Designing a minibinder for a Burkholderiaceae Fis family regulator

A lone tyrosine lies among the hydrophobic and charged side chains of the helical site on this target, a Fis family transcriptional regulator from Burkholderiaceae. The binder is an 89-residue helical miniprotein. All structures and binding effects here are a model's plausible guesses, and none is measured.

Target sequence: MSSRRGGARVSRPRKPLTKAMLLPMDQASVRQQSLNFHLALVACRDGHGNGHLFNELMRTVYLAWFLQQDGFGSEPVGRFKAAEIAVEAALELAHAANEWVLAEDAVPVFESLLALHDAQLATVPLHKIISAEHRLRQFLGGTASSPVPDVDPDGMA

Starting binder: MSRREVMQKYDNLDRPGDPRSYFHAQVEALELALNRAERAGDEADPEEVELLLEKGERLLEFGEEHGLEDDPAFKRLKRKVERMRRERQ

Backbone model:
Amino acid sequence: MSSRRGGARVSRPRKPLTKAMLLPMDQASVRQQSLNFHLALVACRDGHGNGHLFNELMRTVYLAWFLQQDGFGSEPVGRFKAAEIAVEAALELAHAANEWVLAEDAVPVFESLLALHDAQLATVPLHKIISAEHRLRQFLGGTASSPVPDVDPDGMA
Amino acid sequence: MSRREVMQKYDNLDRPGDPRSYFHAQVEALELALNRAERAGDEADPEEVELLLEKGERLLEFGEEHGLEDDPAFKRLKRKVERMRRERQ
């Protein structure tokens, strides 16, 4: 075959972006997603947590991380690591006492990361959100313990 | 159980999970917020109350899709959403 295969394009484009995907998610959907992760935080703080609600919190933290890697946000890496540490502590308590409780001193860590994600949802094009969700699924299907790098002892991320 | 194992176990996005357990978790979190909004009365932000009630209606739809109408949590949520909707009319 002498013709150019695909010419100037990738041989098999996956999904073309629609105009809607170049814009942020609609405001009503953003408000409902924000409500979901903020309600999860309040419930986990107040002793009404469970695996589903802690999953909601960790999902939010990791999506915020992936979007920050794409240039949307500037929270220190240590804040994301602190959220992971707090969930590990909650998992230990859930195992030992069948109570899913988020330590009070961890609440501000999640408040700042959830606020970051609120800002991301309000401004980030939808296709970037979808890409971050794909990266989350890749992490969950793999063997790495965390998608967030360890904090450098010098405090540099 | 590790963080990843929790997220894998409780992920409801692409696969059937435990819809009753998920429903109970979501209703418990929502009812805390609805109760606070009720106690606040006229001081509650009406836009926030509307979002809470919208979530309640979505959870009731989820419950219907998964055959949870006879669950006490479903019945309790339904009564509360219907009452608060009437009070806002």

At the outset, binder helix 1 lies by the target's tyrosine, Y62, helix 2 covers target H48 and H52, and helix 3 rests on target L35 and L39. Each mutant is made from, and compared with, the working design, meaning the best binder so far.

The first mutant combines A25M and K55Y. A25 sits against target H52, while K55 lies across target L35 and L39 and hydrogen-bonds to N36. Computed binding drops sharply, and no reliable pose emerges. Both swaps add bulk, which may crowd the surface.

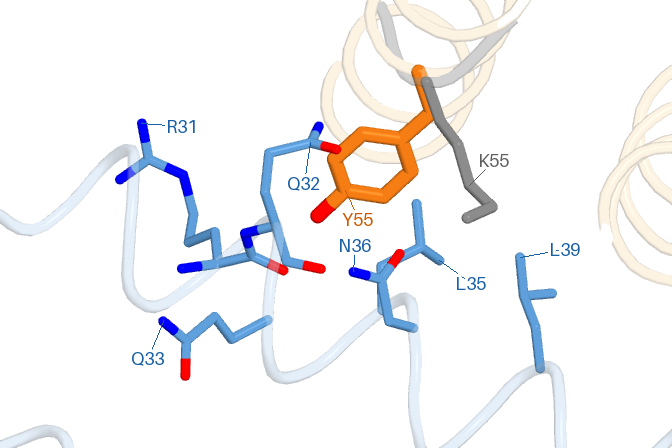
K55Y near target L35, N36 and L39, with the old side chain gray, the new one orange and target residues blue. Throughout, dashed lines are the polar contacts of just the one model drawn; the description keeps to bonds found in a majority of the models.

Q8M, Y22T and E28K come next. Q8 hydrogen-bonds to the backbone of target L140, Y22 grazes target H52, and E28 hydrogen-bonds to target H48. The modelled interface deteriorates badly, leaving the binder's placement uncertain. Reversing the charge beside H48 is one possible cause.

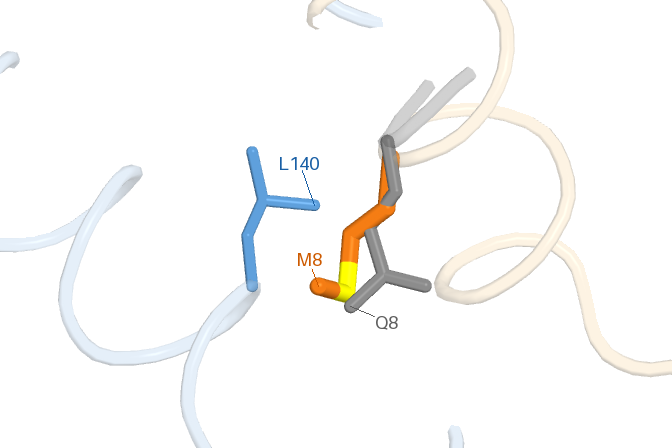
Q8M beside target L140.

E28D shortens that same partner of target H48, alongside A33S and E54D, at positions that brush target L39 and Q32. Computed binding falls steeply, with no dependable pose. Aspartate may not reach the histidine, though the other swaps could also weaken their helices.

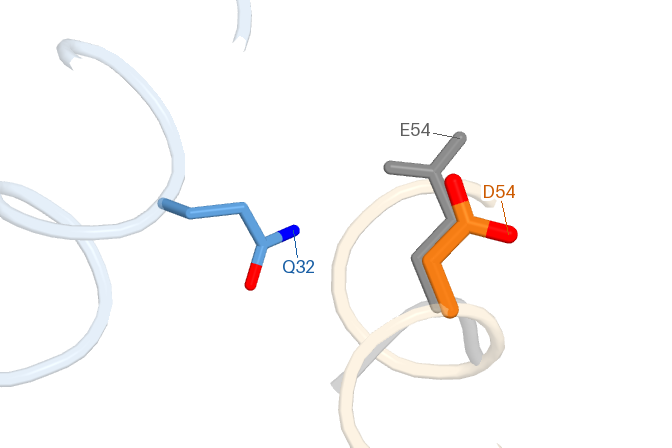
E54D beside target Q32.

M7Q, Q8W and Y10F all alter helix 1. M7 nestles among target M58, R59, Y62, L136 and L140, Q8 meets target L140, and Y10 lies on target G51, H52 and N55. Computed binding goes down. Q7 and F10 hold no stable contacts, and W8 settles on target N55, M58 and L91, suggesting that the helix has shifted.

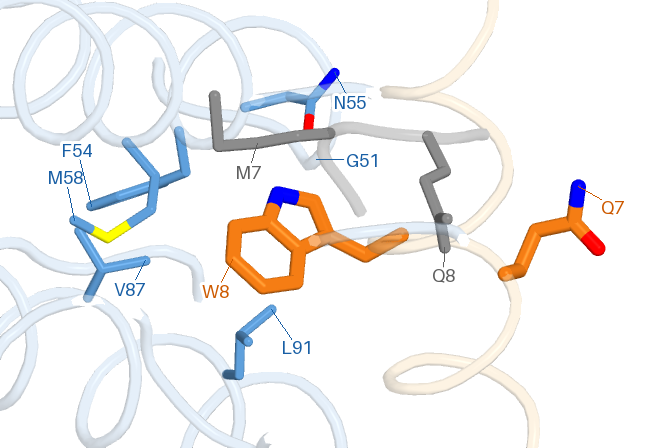
M7Q and Q8W near target N55, M58 and L91.

M7T shortens the same methionine, and Q26M replaces a residue that skims target L53. The modelled interface deteriorates severely and the pose becomes unreliable. A small, branched threonine probably cannot fill the methionine's space.

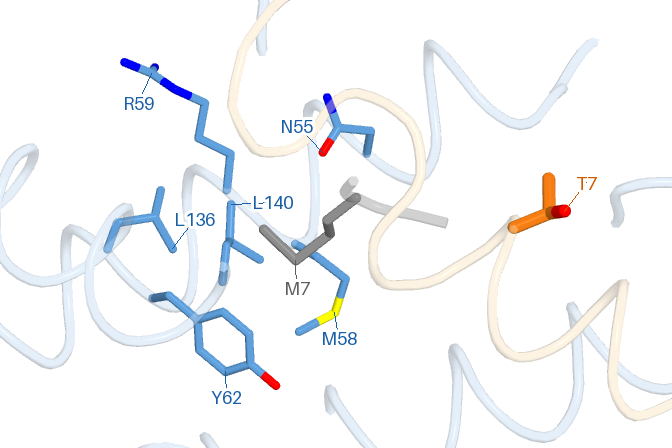
M7T among target M58, R59, Y62, L136 and L140.

R3K is paired with D14S. R3 forms salt bridges with target E84 and E88, hydrogen-bonds to Y62 and the S145 backbone, and rests on M58 and V87. D14 pairs with target R137. Down goes computed binding. Lysine keeps the polar links but leaves V87, and S14 loses the salt bridge, so either swap could be responsible.

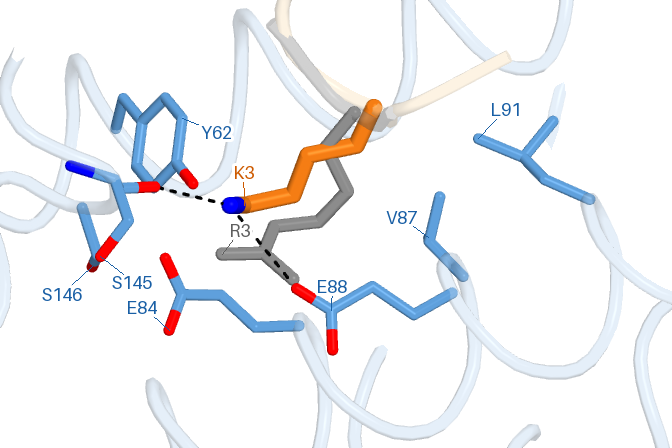
R3K near target Y62, E84, V87 and E88.

In R4V with A25D, the outgoing arginine lies on target F139, L140 and T143 and hydrogen-bonds to the G142 and A144 backbone, while the alanine touches target H52. The modelled interface deteriorates. V4 reaches only target S145, and D25 gains a hydrogen bond to target N50, which apparently does not make up for the lost grip on the loop.

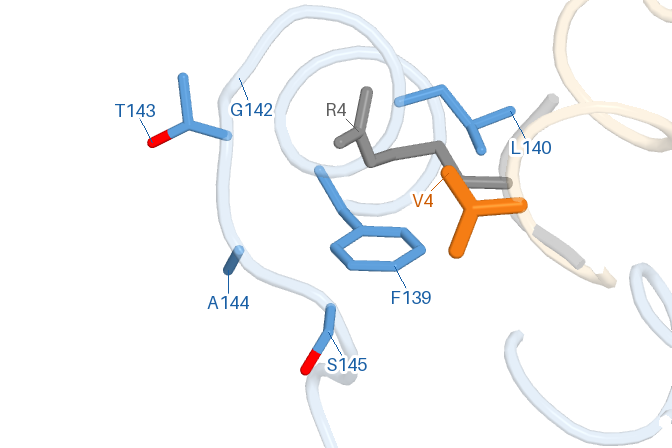
R4V by target F139, L140 and the G142 to S145 loop.

R4W changes that arginine again, together with L51T, where the leucine leans on target R31. Computed binding plunges, and the model cannot place the binder with confidence. Tryptophan is large but probably cannot copy arginine's hydrogen bonding to the loop.

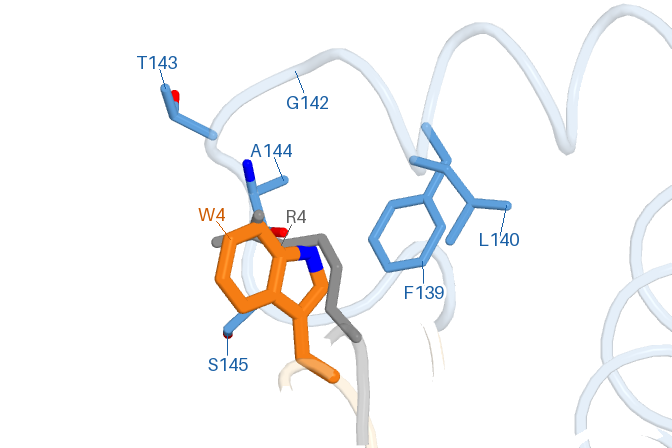
R4W by target F139, L140, G142 and A144.

D18H and S21E affect a loop residue with no lasting target contact and a serine that hydrogen-bonds to target H52. Computed binding declines. H18 stays free, E21 merely brushes the histidine, and binder D14 loses its salt bridge to target R137. Glutamate may be too long for the serine's spot.

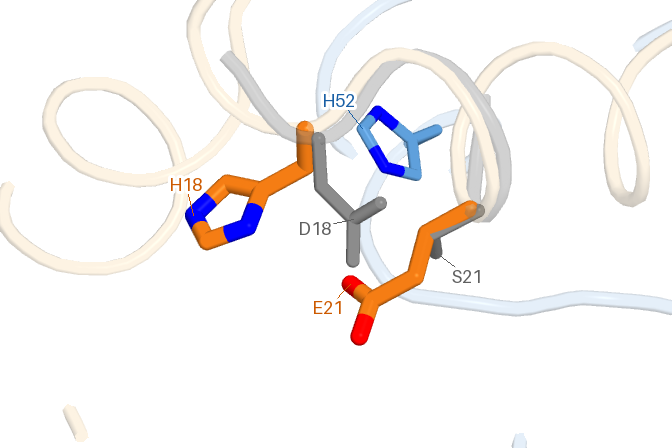
S21E and D18H near target H52.

Another mutant carries V6L, D11G and R58N. V6 touches target L91, D11 grazes target N55, and R58 rests on target Q32. The modelled interface improves, and this becomes the working design. L6 spans target G51, N55, L91 and W100, the G11 backbone hydrogen-bonds to N55, and N58 hardly meets Q32. Leucine plausibly fills more of a hydrophobic patch while glycine lets the loop approach, but their contributions cannot be separated.

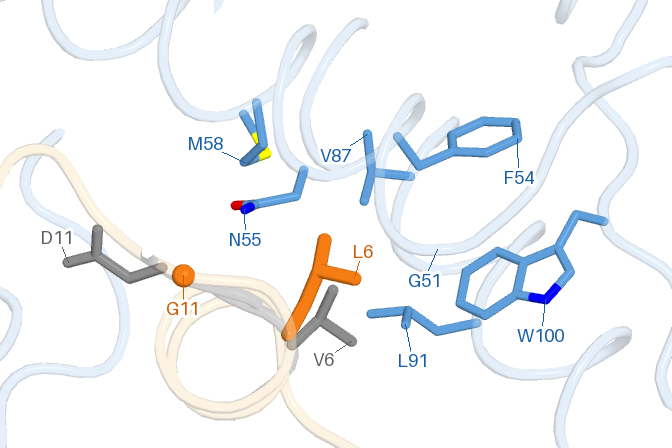
V6L and D11G near target G51, N55, L91 and W100.

Y10T, L51I and N58M follow. Y10 now covers target G51, H52, N55 and W100, L51 leans on target R31, and N58 is at the fringe of target Q32. Computed binding goes far down, without a trustworthy pose. Losing the broad aromatic ring is a likely contributor.

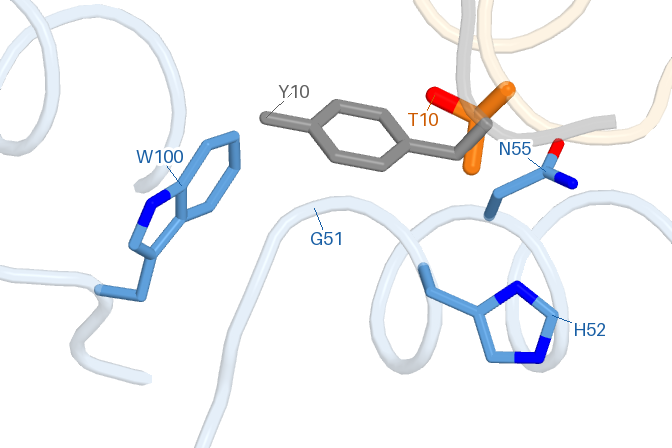
Y10T near target G51, H52, N55 and W100.

M7K, L13D and L32K put charges at hydrophobic positions: M7 in its hollow by target Y62, L13 on target E133 and L136, and L32 on target A43 and H48. The modelled interface deteriorates drastically, and no pose is convincing. Burying these charges is presumably costly.

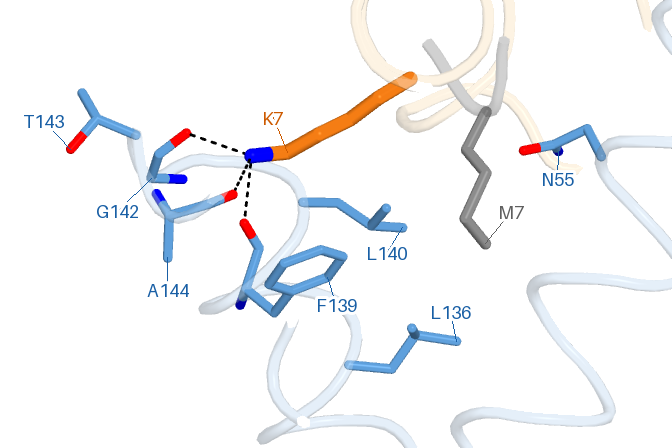
M7K near target L136, F139 and L140.

With M1H, L13Q and A33N, the outgoing residues meet target L91, target E133 and L136, and the edge of target L39, respectively. There is a large fall in computed binding. The new side chains make only glancing contacts, and binder D14 parts from target R137. Reduced hydrophobic contact may explain some of the fall.

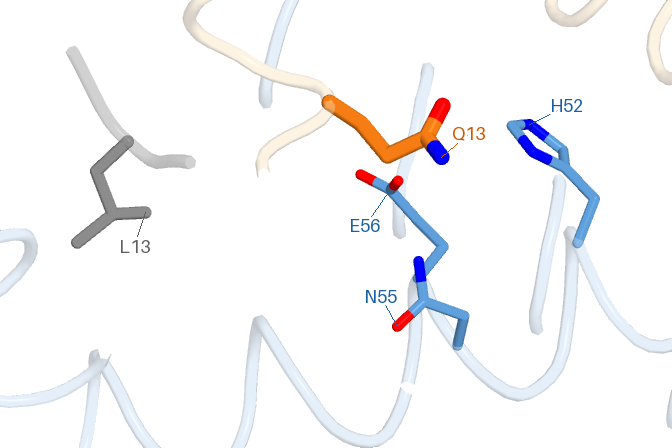
L13Q near target H52, N55 and E56.

Y10W enlarges the ring over target G51, H52, N55 and W100, and D14P removes the partner of target R137. The modelled interface deteriorates greatly. W10 keeps most of the tyrosine's contacts but not W100, P14 makes no lasting contact, and binder G11 loses its bond to target N55. Either swap could have displaced the loop.

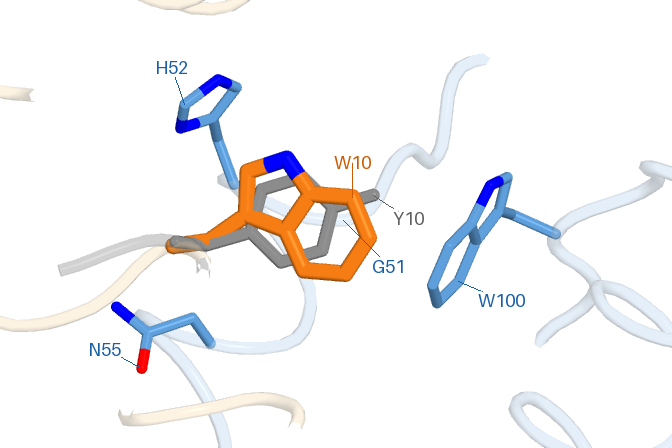
Y10W near target G51, H52, N55 and W100.

L6Y, D14S and D18E replace the leucine between target L91 and W100, the aspartate at target R137, and a residue skimming target H52. Computed binding drops heavily. Y6 adds hydrogen bonds to the target backbone at G51 and N55, and E18 still only skims H52. However, the R137 salt bridge disappears, and binder R4 loses its bonds to the backbone of target F139 and L140. The bigger ring may nudge helix 1 aside.

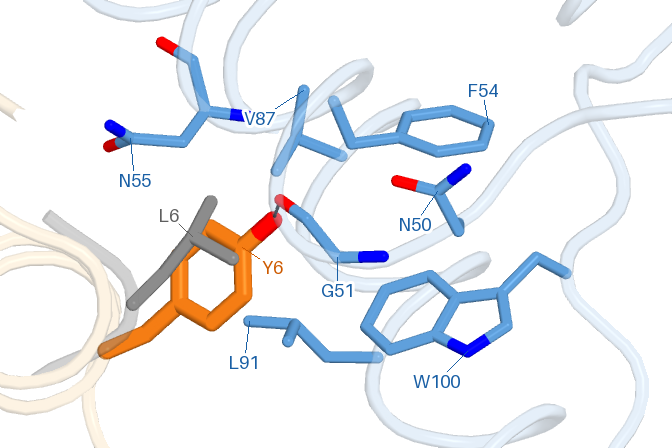
L6Y near target G51, N55, L91 and W100.

Q8L and L13P replace the glutamine bonded to the target L140 backbone and the leucine on target E133 and L136. Computed binding goes up, and both swaps join the working design. L8 only brushes L140, P13 rests on target R59, and binder L6 gains target F54. Proline may stiffen the loop in a useful shape, although no mutant tests it alone.

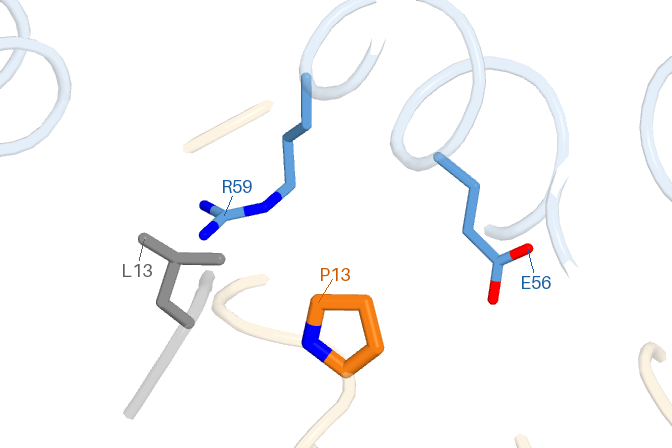
L13P near target E56 and R59.

G17V and D18N sit in that loop, where G17 has no lasting target contact and D18 grazes target H52. The modelled interface improves, so both are kept. Neither gains a contact of its own, though the binder M7 backbone now hydrogen-bonds to target R59. The contacts do not readily explain the gain; a change in loop shape is possible.

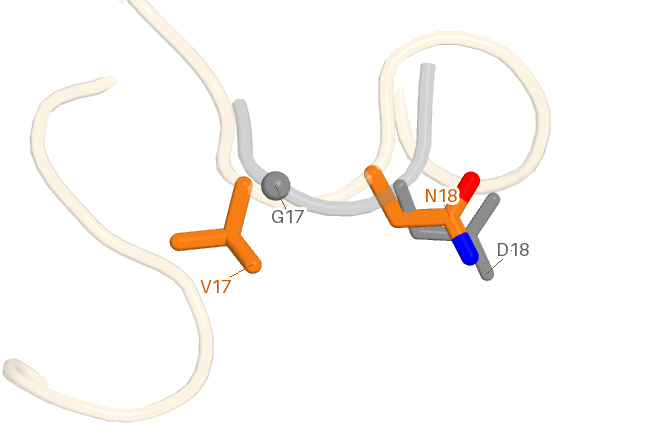
D18N and G17V, with no target residue near enough to draw.

This last mutant is the best overall, carrying V6L, Q8L, D11G, L13P, G17V, D18N and R58N. Its predicted pose is confident, and its computed binding is far above that of the start.

Final binder: MSRRELMLKYGNPDRPVNPRSYFHAQVEALELALNRAERAGDEADPEEVELLLEKGENLLEFGEEHGLEDDPAFKRLKRKVERMRRERQ

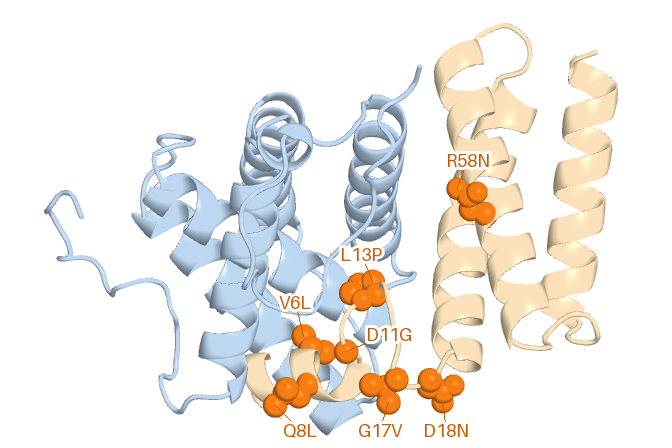
The final complex, with the target pale blue, the binder pale orange and side chains that differ from the start as orange spheres.

The predictions favor an interface anchored by binder helix 1, with the caution that every mutant combines swaps. They favor arginine at 3 for target Y62, E84 and E88, and arginine at 4 for the target backbone from F139 to A144. Leucine at 6 suits the target patch of F54, L91 and W100, methionine at 7 the hollow by M58 and Y62, and tyrosine at 10 the surface around H52 and N55. In the following loop, they favor G11 and P13, along with V17 and N18.

On helices 2 and 3, the favored pattern keeps small S21 and A25 by target H52, E28 and L32 at target H48, and L52 and K55 over target L35 and L39. The predictions argue against polar or charged side chains at 7, larger rings at 6 and 10, and swaps that win a local hydrogen bond while loosening the hold of binder R4.